# A nanobody against a protein adenylyltransferase

The site on this protein adenylyltransferase posed a mixed chemical problem. A binder had to cover exposed hydrophobic side chains, find partners for bare loop backbone, and accommodate both acidic and basic neighbors.

Target sequence: MMKFNEIKQMLAEHKQELKDKFRVKEIGVFGSYIRGKETEKSDVDMLVEFYGPPGWEFIDLEDYLSNLIGVKVDLVMKTALKPRIGKHILREVQYI

Starting nanobody: EVQLVESGGGLVQAGGSLRLSCVASGITYGLTYMAWYRQPPGNERDWVATITDDGTYYADSVKGRFTVSRDNAKNTLYLQMNSLEPEDTATYYCWDYAEKIWGQGTLVTVSS

Modelled complex:
């Protein structure tokens, strides 16, 4: 079972691949893993921004990250955030 | 609860046109970031087009032939498909990036 620091390290180690293969501009973690309130059933909430609008990259990236981390990743696109909940996510997200 | 329902698919001759619709229910903020994908028979789902508040974007294979648009008053996303080719045969799905949901799909068959 991974903790936030392990997830952060793994994302950092793959940062160039995320940029090159998936056009990731910026990625961060938010939600229960940042607050230390995750359980064995918790998804890892991640916020992503791409270089330009995504085509295939968003759905493929969510699956890729889930396999990399070994825990289900709930990927949220920064540019698609709704106004009410987006504010809270942006305040708490820790970018890699 | 948000649901997406596609319609407008069917059989069409090569060179023809179709207009697909995707009606969203349960949306309260409008259709701000939406896409069309398609799944050819026996293949993976491919990206077709994306519409945002800032513009429209297309896969190279459909650029110049397909046009994505929306009507937020009707909560409906559209895909106008012109100059259809047999390679465009697929089940077409709409996708909402904010809600992260798919529609059920609508089949388009383009005969030669």
């Amino acid at each position: 079972m991974m903790k936030f620091n392990e997830i952060k390290q793994m994302l950092a180690e793959h940062k160039q691949e995320l940029k090159d293969k998936f056009r990731v501009k910026e990625i961060g973690v938010f939600g229960s893993y940042i607050r230390g309130k995750e359980t064995e059933k918790s998804d890892v909430d991640m916020l992503v921004e791409f270089y330009g609008p995504p085509g295939w990259e968003f759905i493929d990236l969510e699956d890729y990250l889930s396999n990399l981390i070994g825990v289900k990743v709930d990927l949220v696109m920064k540019t698609a955030l709704k106004p009410r909940i987006g504010k809270h996510i942006l305040r708490e997200v820790q970018y890699i | 609860e948000v649901q997406l329902v596609e319609s407008g698919g069917g059989l069409v001759q090569a060179g023809g046109s179709l207009r697909l619709s995707c009606v969203a229910s349960g949306i309260t903020y409008g259709l701000t970031y939406m896409a069309w994908y398609r799944q050819p028979p026996g293949n993976e789902r491919d990206w077709v087009a994306t519409i945002t508040d800032d513009g429209t974007y297309y896969a190279d294979s459909v650029k110049g032939r397909f046009t994505v648009s929306r009507d937020n008053a009707k909560n409906t996303l559209y895909l106008q498909m012109n100059s259809l080719e047999p390679e465009d045969t697929a089940t077409y799905y709409c996708w909402d990036y904010a809600e992260k949901i798919w529609g059920q799909g609508t089949l388009v068959t383009v005969s030669s």

Residues are numbered sequentially along each chain, not by an antibody scheme. All structures and binding effects here came from computation, and none was measured.

At the start, binder W95, Y97 and W102 covered the target's hydrophobic patch of F58, I59 and M77, while framework Y37 and W47 met the stretch around target G55. Binder K100 paired with target E62 and D74, and binder E99 with target K82. Each variant was built on the incumbent, the best design up to that point, and compared with it. All replacements were in the binder.

## Y33W+Y57S+A98V

The Y33W+Y57S+A98V change seemed to do nothing for predicted binding, and the starting design stayed. In CDR1, tryptophan covered target M77, T79 and A80 as tyrosine had, still hydrogen-bonding to T79. In CDR2, S57 only grazed target P53, where the tyrosine had rested, and in CDR3, V98 gave up alanine's contact with target K82. Either these differences mattered little or they cancelled.

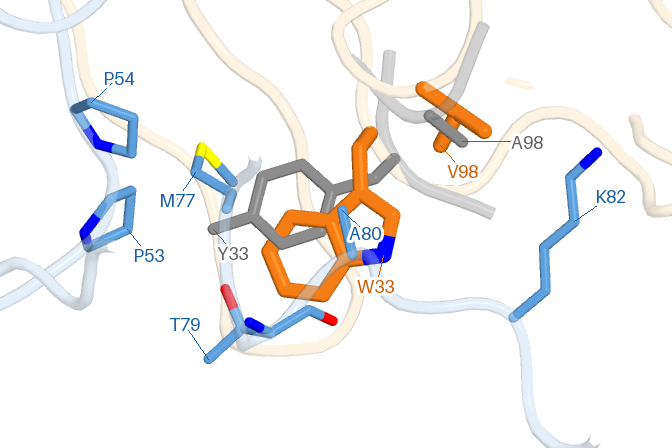
Y33W and A98V near target M77, T79, A80 and K82, with old side chains gray, new ones orange and target residues blue. Throughout, dashed lines are the polar contacts of just the one model drawn; the description keeps to bonds found in a majority of the models.

## T52D+Y57R+E99D

As a variant of the incumbent, T52D+Y57R+E99D was predicted to be a far stronger binder, and it took over. Tyrosine 57 had simply leaned on target P53. Arginine hydrogen-bonded to that proline's backbone and formed a salt bridge with target E57, despite lying against the like-charged target R23. D52 gained contact with target P53, while the shorter D99 lost the salt bridge to target K82. The arginine looked the likeliest contributor, though this variant could not separate the three.

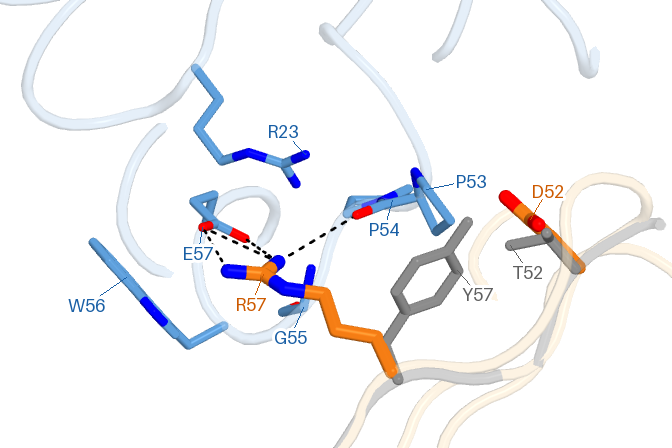
Y57R and T52D near target R23, P53 and E57, with the old binder laid onto the new pose.

## K100P

Against the incumbent, K100P likely lost on binding by a wide margin. The CDR3 lysine had lain along target F58, bridged to E62 and D74, and donated a hydrogen bond to the L75 backbone. Proline offers neither the charge nor the donor, and it constrains the loop. The variant could not be placed reliably on the target.

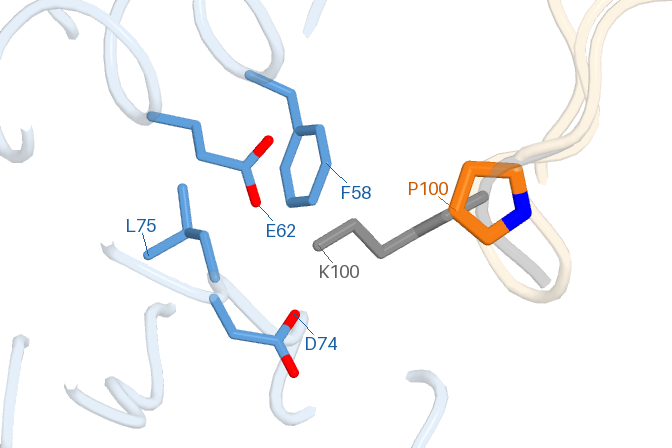
K100P near target F58, E62, D74 and L75, with the variant laid onto the earlier design's pose.

## D52S

The D52S variant's predicted grip was tighter than before, making it the incumbent. The contacts did not explain this: serine only brushed target P53, where aspartate had sat snugly, and binder Y33 lost its hydrogen bond to target T79 while gaining contact with P54. Possibly a small neutral group cost less to desolvate beside the prolines than a carboxylate did.

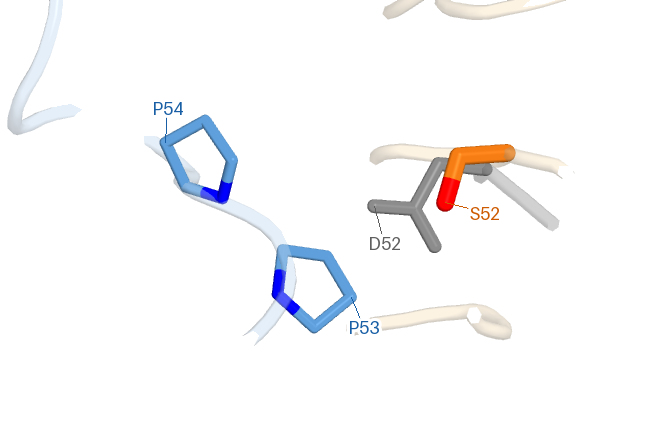
D52S beside target P53 and P54.

## T32P+S52D+R57Y

Set against the incumbent, T32P+S52D+R57Y was computed to bind far worse. No dependable pose emerged. Binder T32 had made no steady contact, but proline could have distorted CDR1. The other replacements restored the less favored aspartate and removed the arginine that paired with target E57, so the cause remained ambiguous.

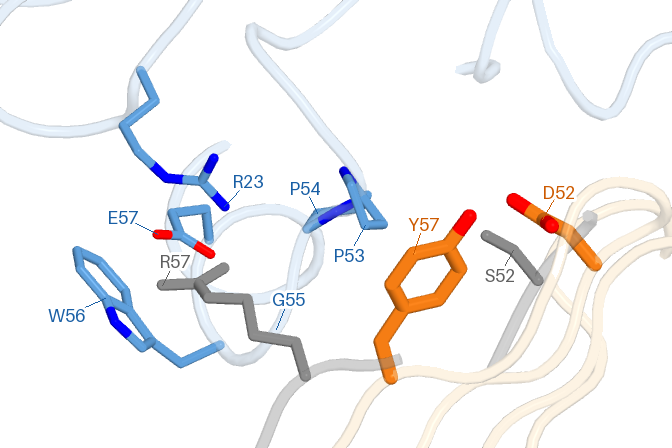
R57Y and S52D near target R23, P53, P54 and E57.

## Y33F+D54L+Y97H

Y33F+D54L+Y97H left the modelled hold much looser than the incumbent's. F33 retained most of the tyrosine's contacts, and L54 in CDR2 gained packing against target P53 and T79. In CDR3, H97 still reached target F58 and M77 but lost the tyrosine's hydrogen bonds to the backbone of target P54 and G55. I suspect the shorter reach at 97, although it was not isolated.

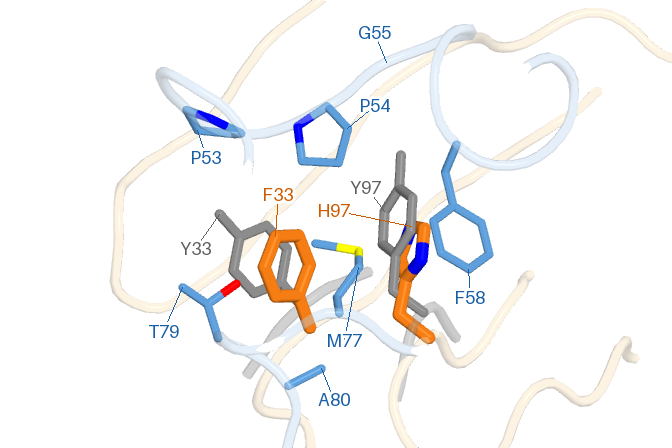
Y33F and Y97H near target P54, G55, F58, M77 and T79.

## R57K

The R57K change seemed to hurt predicted binding badly. Lysine kept the salt bridge to target E57 but lost the hydrogen bond to the P53 backbone, and binder Y97 lost its own bonds to that loop. Charge alone was apparently insufficient. Arginine's broad guanidinium can serve a carboxylate and a carbonyl together, which may have held the binder in register.

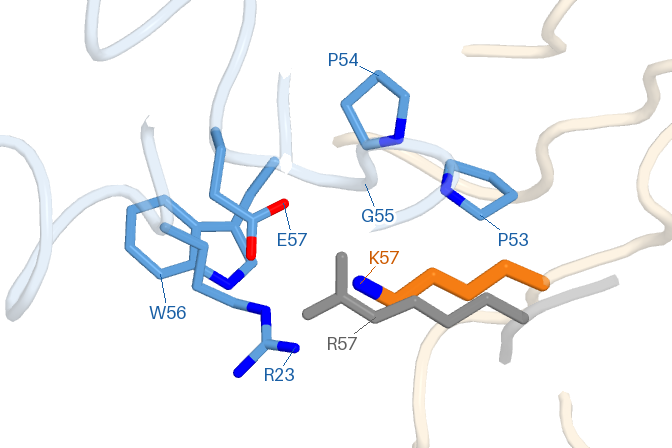
R57K near target R23, P53 and E57.

## T32R

T32R was predicted to bind more strongly than the incumbent and replaced it. Where threonine had made no lasting contact, the long arginine reached from CDR1 to hydrogen-bond with the backbone of target T79. Binder T50 also settled against target P54, though Y97 lost its bond to that residue. A new anchor at the edge of the site plausibly explained the gain.

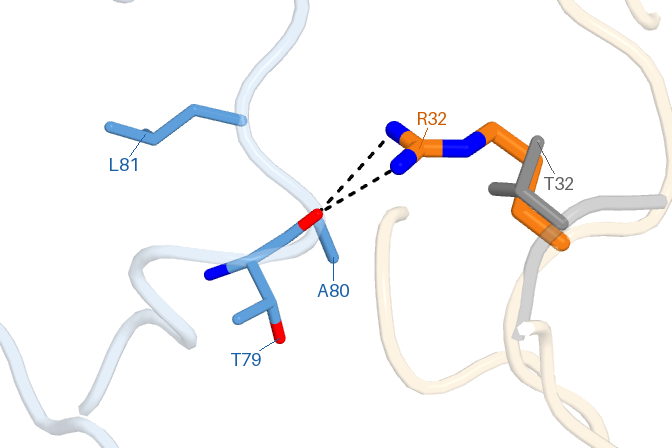
T32R near target T79, A80 and L81.

## Y29L+R57Y+A98V

Against the new incumbent, Y29L+R57Y+A98V likely lost heavily on binding. L29 in CDR1 abandoned the tyrosine's packing against target K82 and P83. Y57 touched target P53 without the arginine's polar bonds, and binder R32 let go of target T79. Closer contact between V98 and target A80 evidently did not compensate.

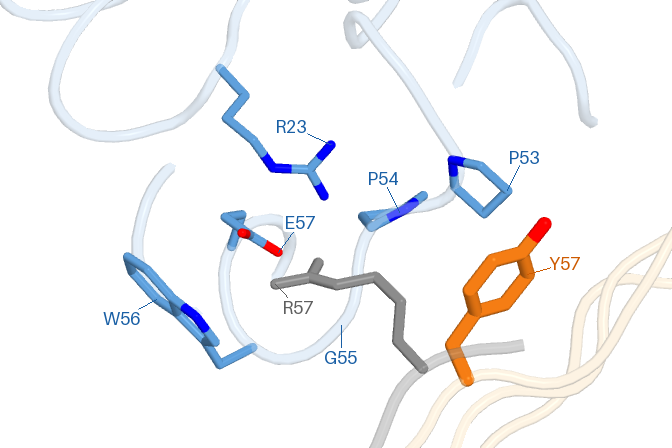
R57Y near target R23, P53 and E57.

## R32W+Y33I+D99N

The R32W+Y33I+D99N variant's computed grip was far looser than before. The binder adopted a different pose, with W32 on target P54 and M77 and I33 displaced to target F58 and I59. The hydrogen bond to target T79 was gone, as was the salt bridge that D99 had by then formed with target K82. With so much rearranged, no single replacement could be blamed.

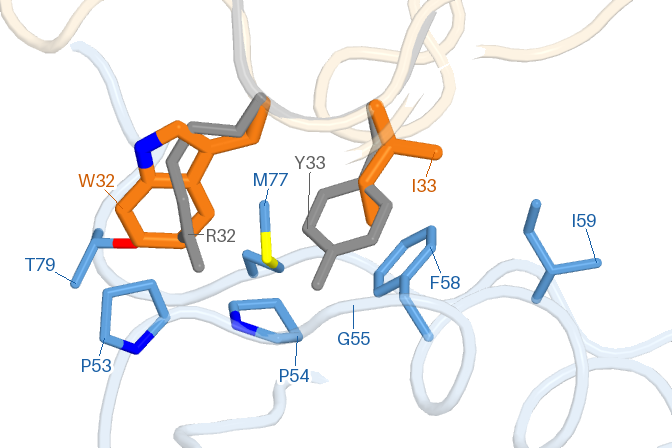
Y33I and R32W near target P54, F58, I59 and M77, with the old binder laid onto the new pose.

## G30D+R32I+R57Y

Compared with the incumbent, G30D+R32I+R57Y showed markedly inferior predicted binding. Position 30 in CDR1 stayed off the target as either residue. I32 could not supply the side-chain bond to target T79, and Y57 lost the bonds to target P53 and E57. Removing both arginine anchors probably accounted for the drop.

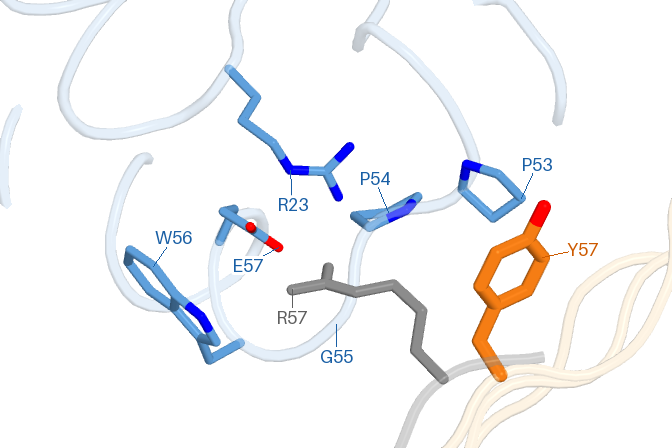
R57Y with target R23, P53, P54 and E57.

## S52G+D54N+Y97A

S52G+D54N+Y97A left the predicted hold much looser. G52 and N54 reduced CDR2's contact with the target prolines. The larger structural change was at 97, where alanine gave up the ring's packing against target P54, F58 and M77 and the hydrogen bond to G55. This again pointed toward the tyrosine, without isolating it.

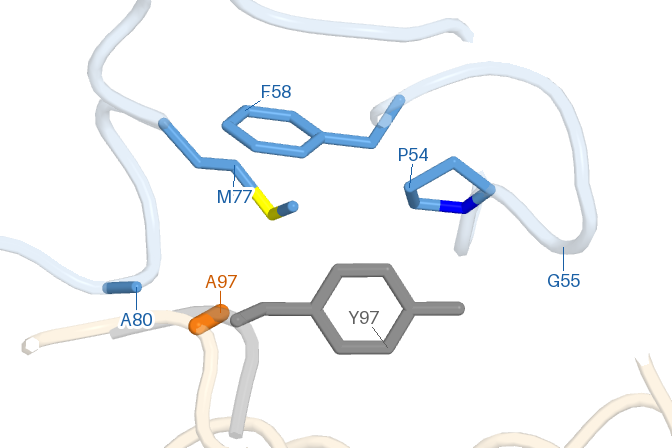
Y97A near target P54, G55, F58 and M77.

## W95I

The W95I change seemed to cost a great deal of predicted affinity. The CDR3 tryptophan had spanned target F58 and I59, whereas isoleucine reached only I59. Binder Y97 picked up contact with I59 as Y37 lost it. Hydrophobicity alone appeared insufficient without the indole's breadth.

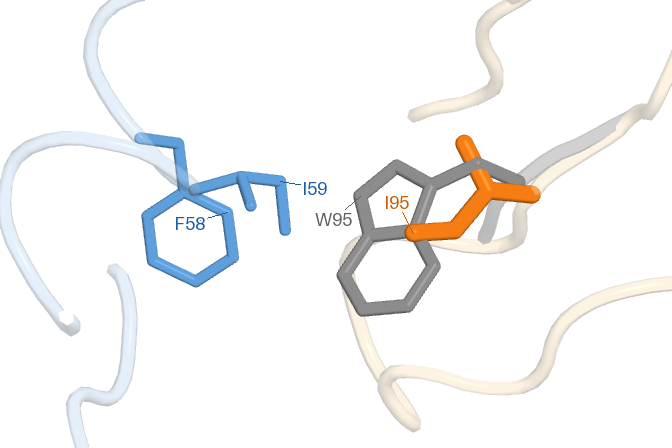
W95I beside target F58 and I59.

## R57Y

As a lone replacement in the incumbent, R57Y gave a far weaker predicted binder. Tyrosine rested on target P53 but made neither the backbone bond nor the salt bridge to target E57, and binder R32, T50 and D54 lost contacts too. Relieving the like-charge approach to target R23 was apparently poor compensation. This replacement could by itself have explained the earlier losses that included it.

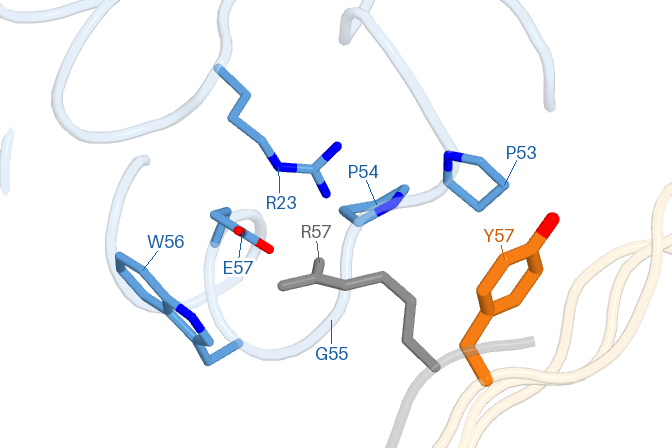
R57Y beside target R23, P53 and E57.

## Y33E

Y33E likely tied with the incumbent on binding and was not carried forward. Glutamate lost contact with target P54 but still lay against M77, T79 and A80, presumably through its methylenes. Binder Y97 regained its bond to the target P54 backbone. Despite its many contacts, position 33 did not seem to need a ring.

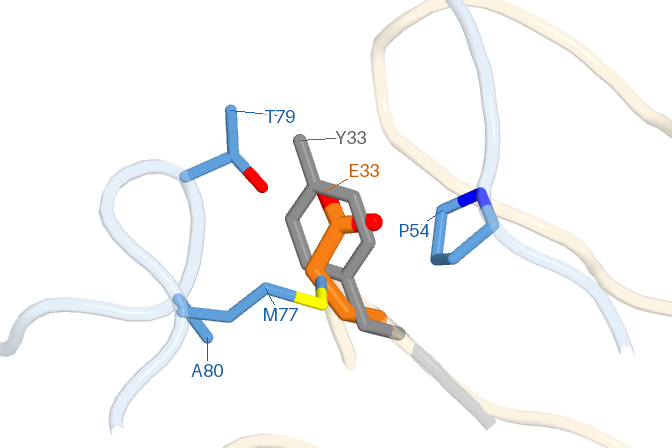
Y33E near target P54, M77, T79 and A80.

## T56A+R57F+W95Y

The T56A+R57F+W95Y variant's modelled grip was much looser than before. A56 lost only a glancing CDR2 contact with target P53. F57 lay on that proline without polar bonds, and Y95 covered target F58 but missed I59. Both of the larger replacements removed interactions that single variants had suggested were important.

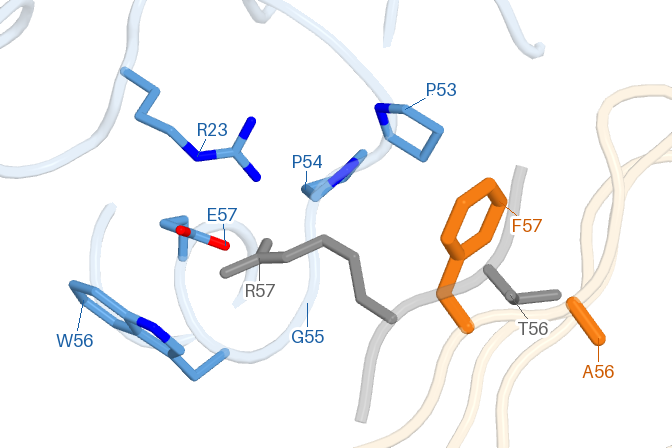
R57F and T56A near target R23, P53 and E57.

## R32P+S52Y+R57Y

Set against the incumbent, R32P+S52Y+R57Y was predicted to be far inferior in binding. Both new tyrosines lay against target P53, but the salt bridge to target E57 and the arginines' bonds to the target P53 and T79 backbones disappeared. Extra aromatic surface apparently could not stand in for those directional interactions.

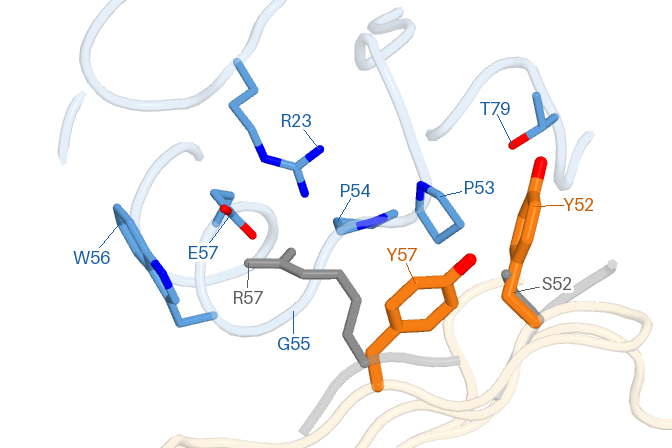
R57Y and S52Y near target R23, P53, E57 and T79.

## W95V

W95V left the computed hold far looser than the incumbent's. Valine made no steady contact with target F58 or I59, and binder Y97 slipped off target P54. As with isoleucine, the smaller side chain probably left the patch poorly covered.

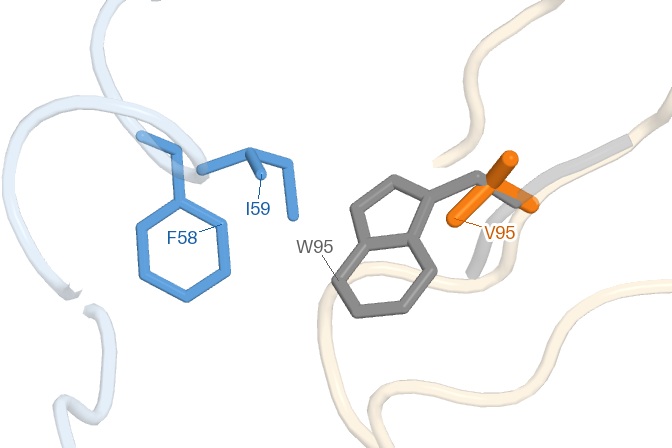
W95V beside target F58 and I59.

## What this target wants

The best design was the incumbent established by T32R. It differed from the start by T32R+T52S+Y57R+E99D and was predicted to bind far better, with a confidently modelled interface.

Final sequence: EVQLVESGGGLVQAGGSLRLSCVASGITYGLRYMAWYRQPPGNERDWVATISDDGTRYADSVKGRFTVSRDNAKNTLYLQMNSLEPEDTATYYCWDYADKIWGQGTLVTVSS

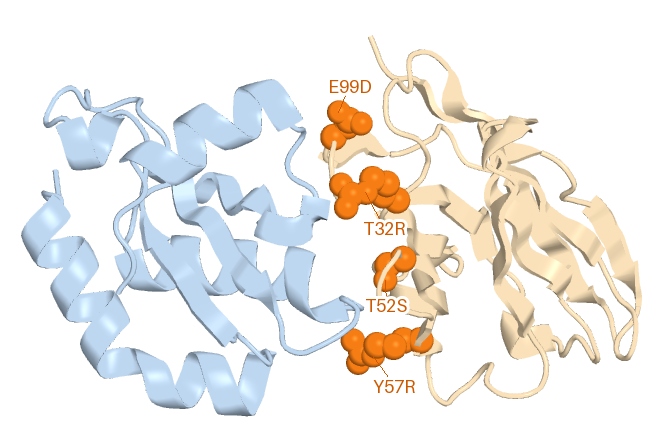
The final complex, with the target pale blue, the binder pale orange and side chains that differ from the start as orange spheres.

The predictions favored a broad aromatic center surrounded by long, basic hydrogen-bond donors. At the center, binder 95 needed tryptophan to span target F58 and I59. Tyrosine seemed best at 97, joining that patch to the target G55 backbone, though it was only replaced in combinations. Framework Y37, W47 and W102 completed this surface but were never varied.

Around it, the predictions favored arginine at binder 57 for target E57 and the P53 backbone, arginine at 32 for the target T79 backbone, and lysine at 100 for target E62 and D74. Serine was preferred to aspartate at 52, position 33 tolerated glutamate, and the separate value of D99 remained unknown. The replacements to avoid were smaller side chains at 95, proline at 100, and lysine or an aromatic ring at 57.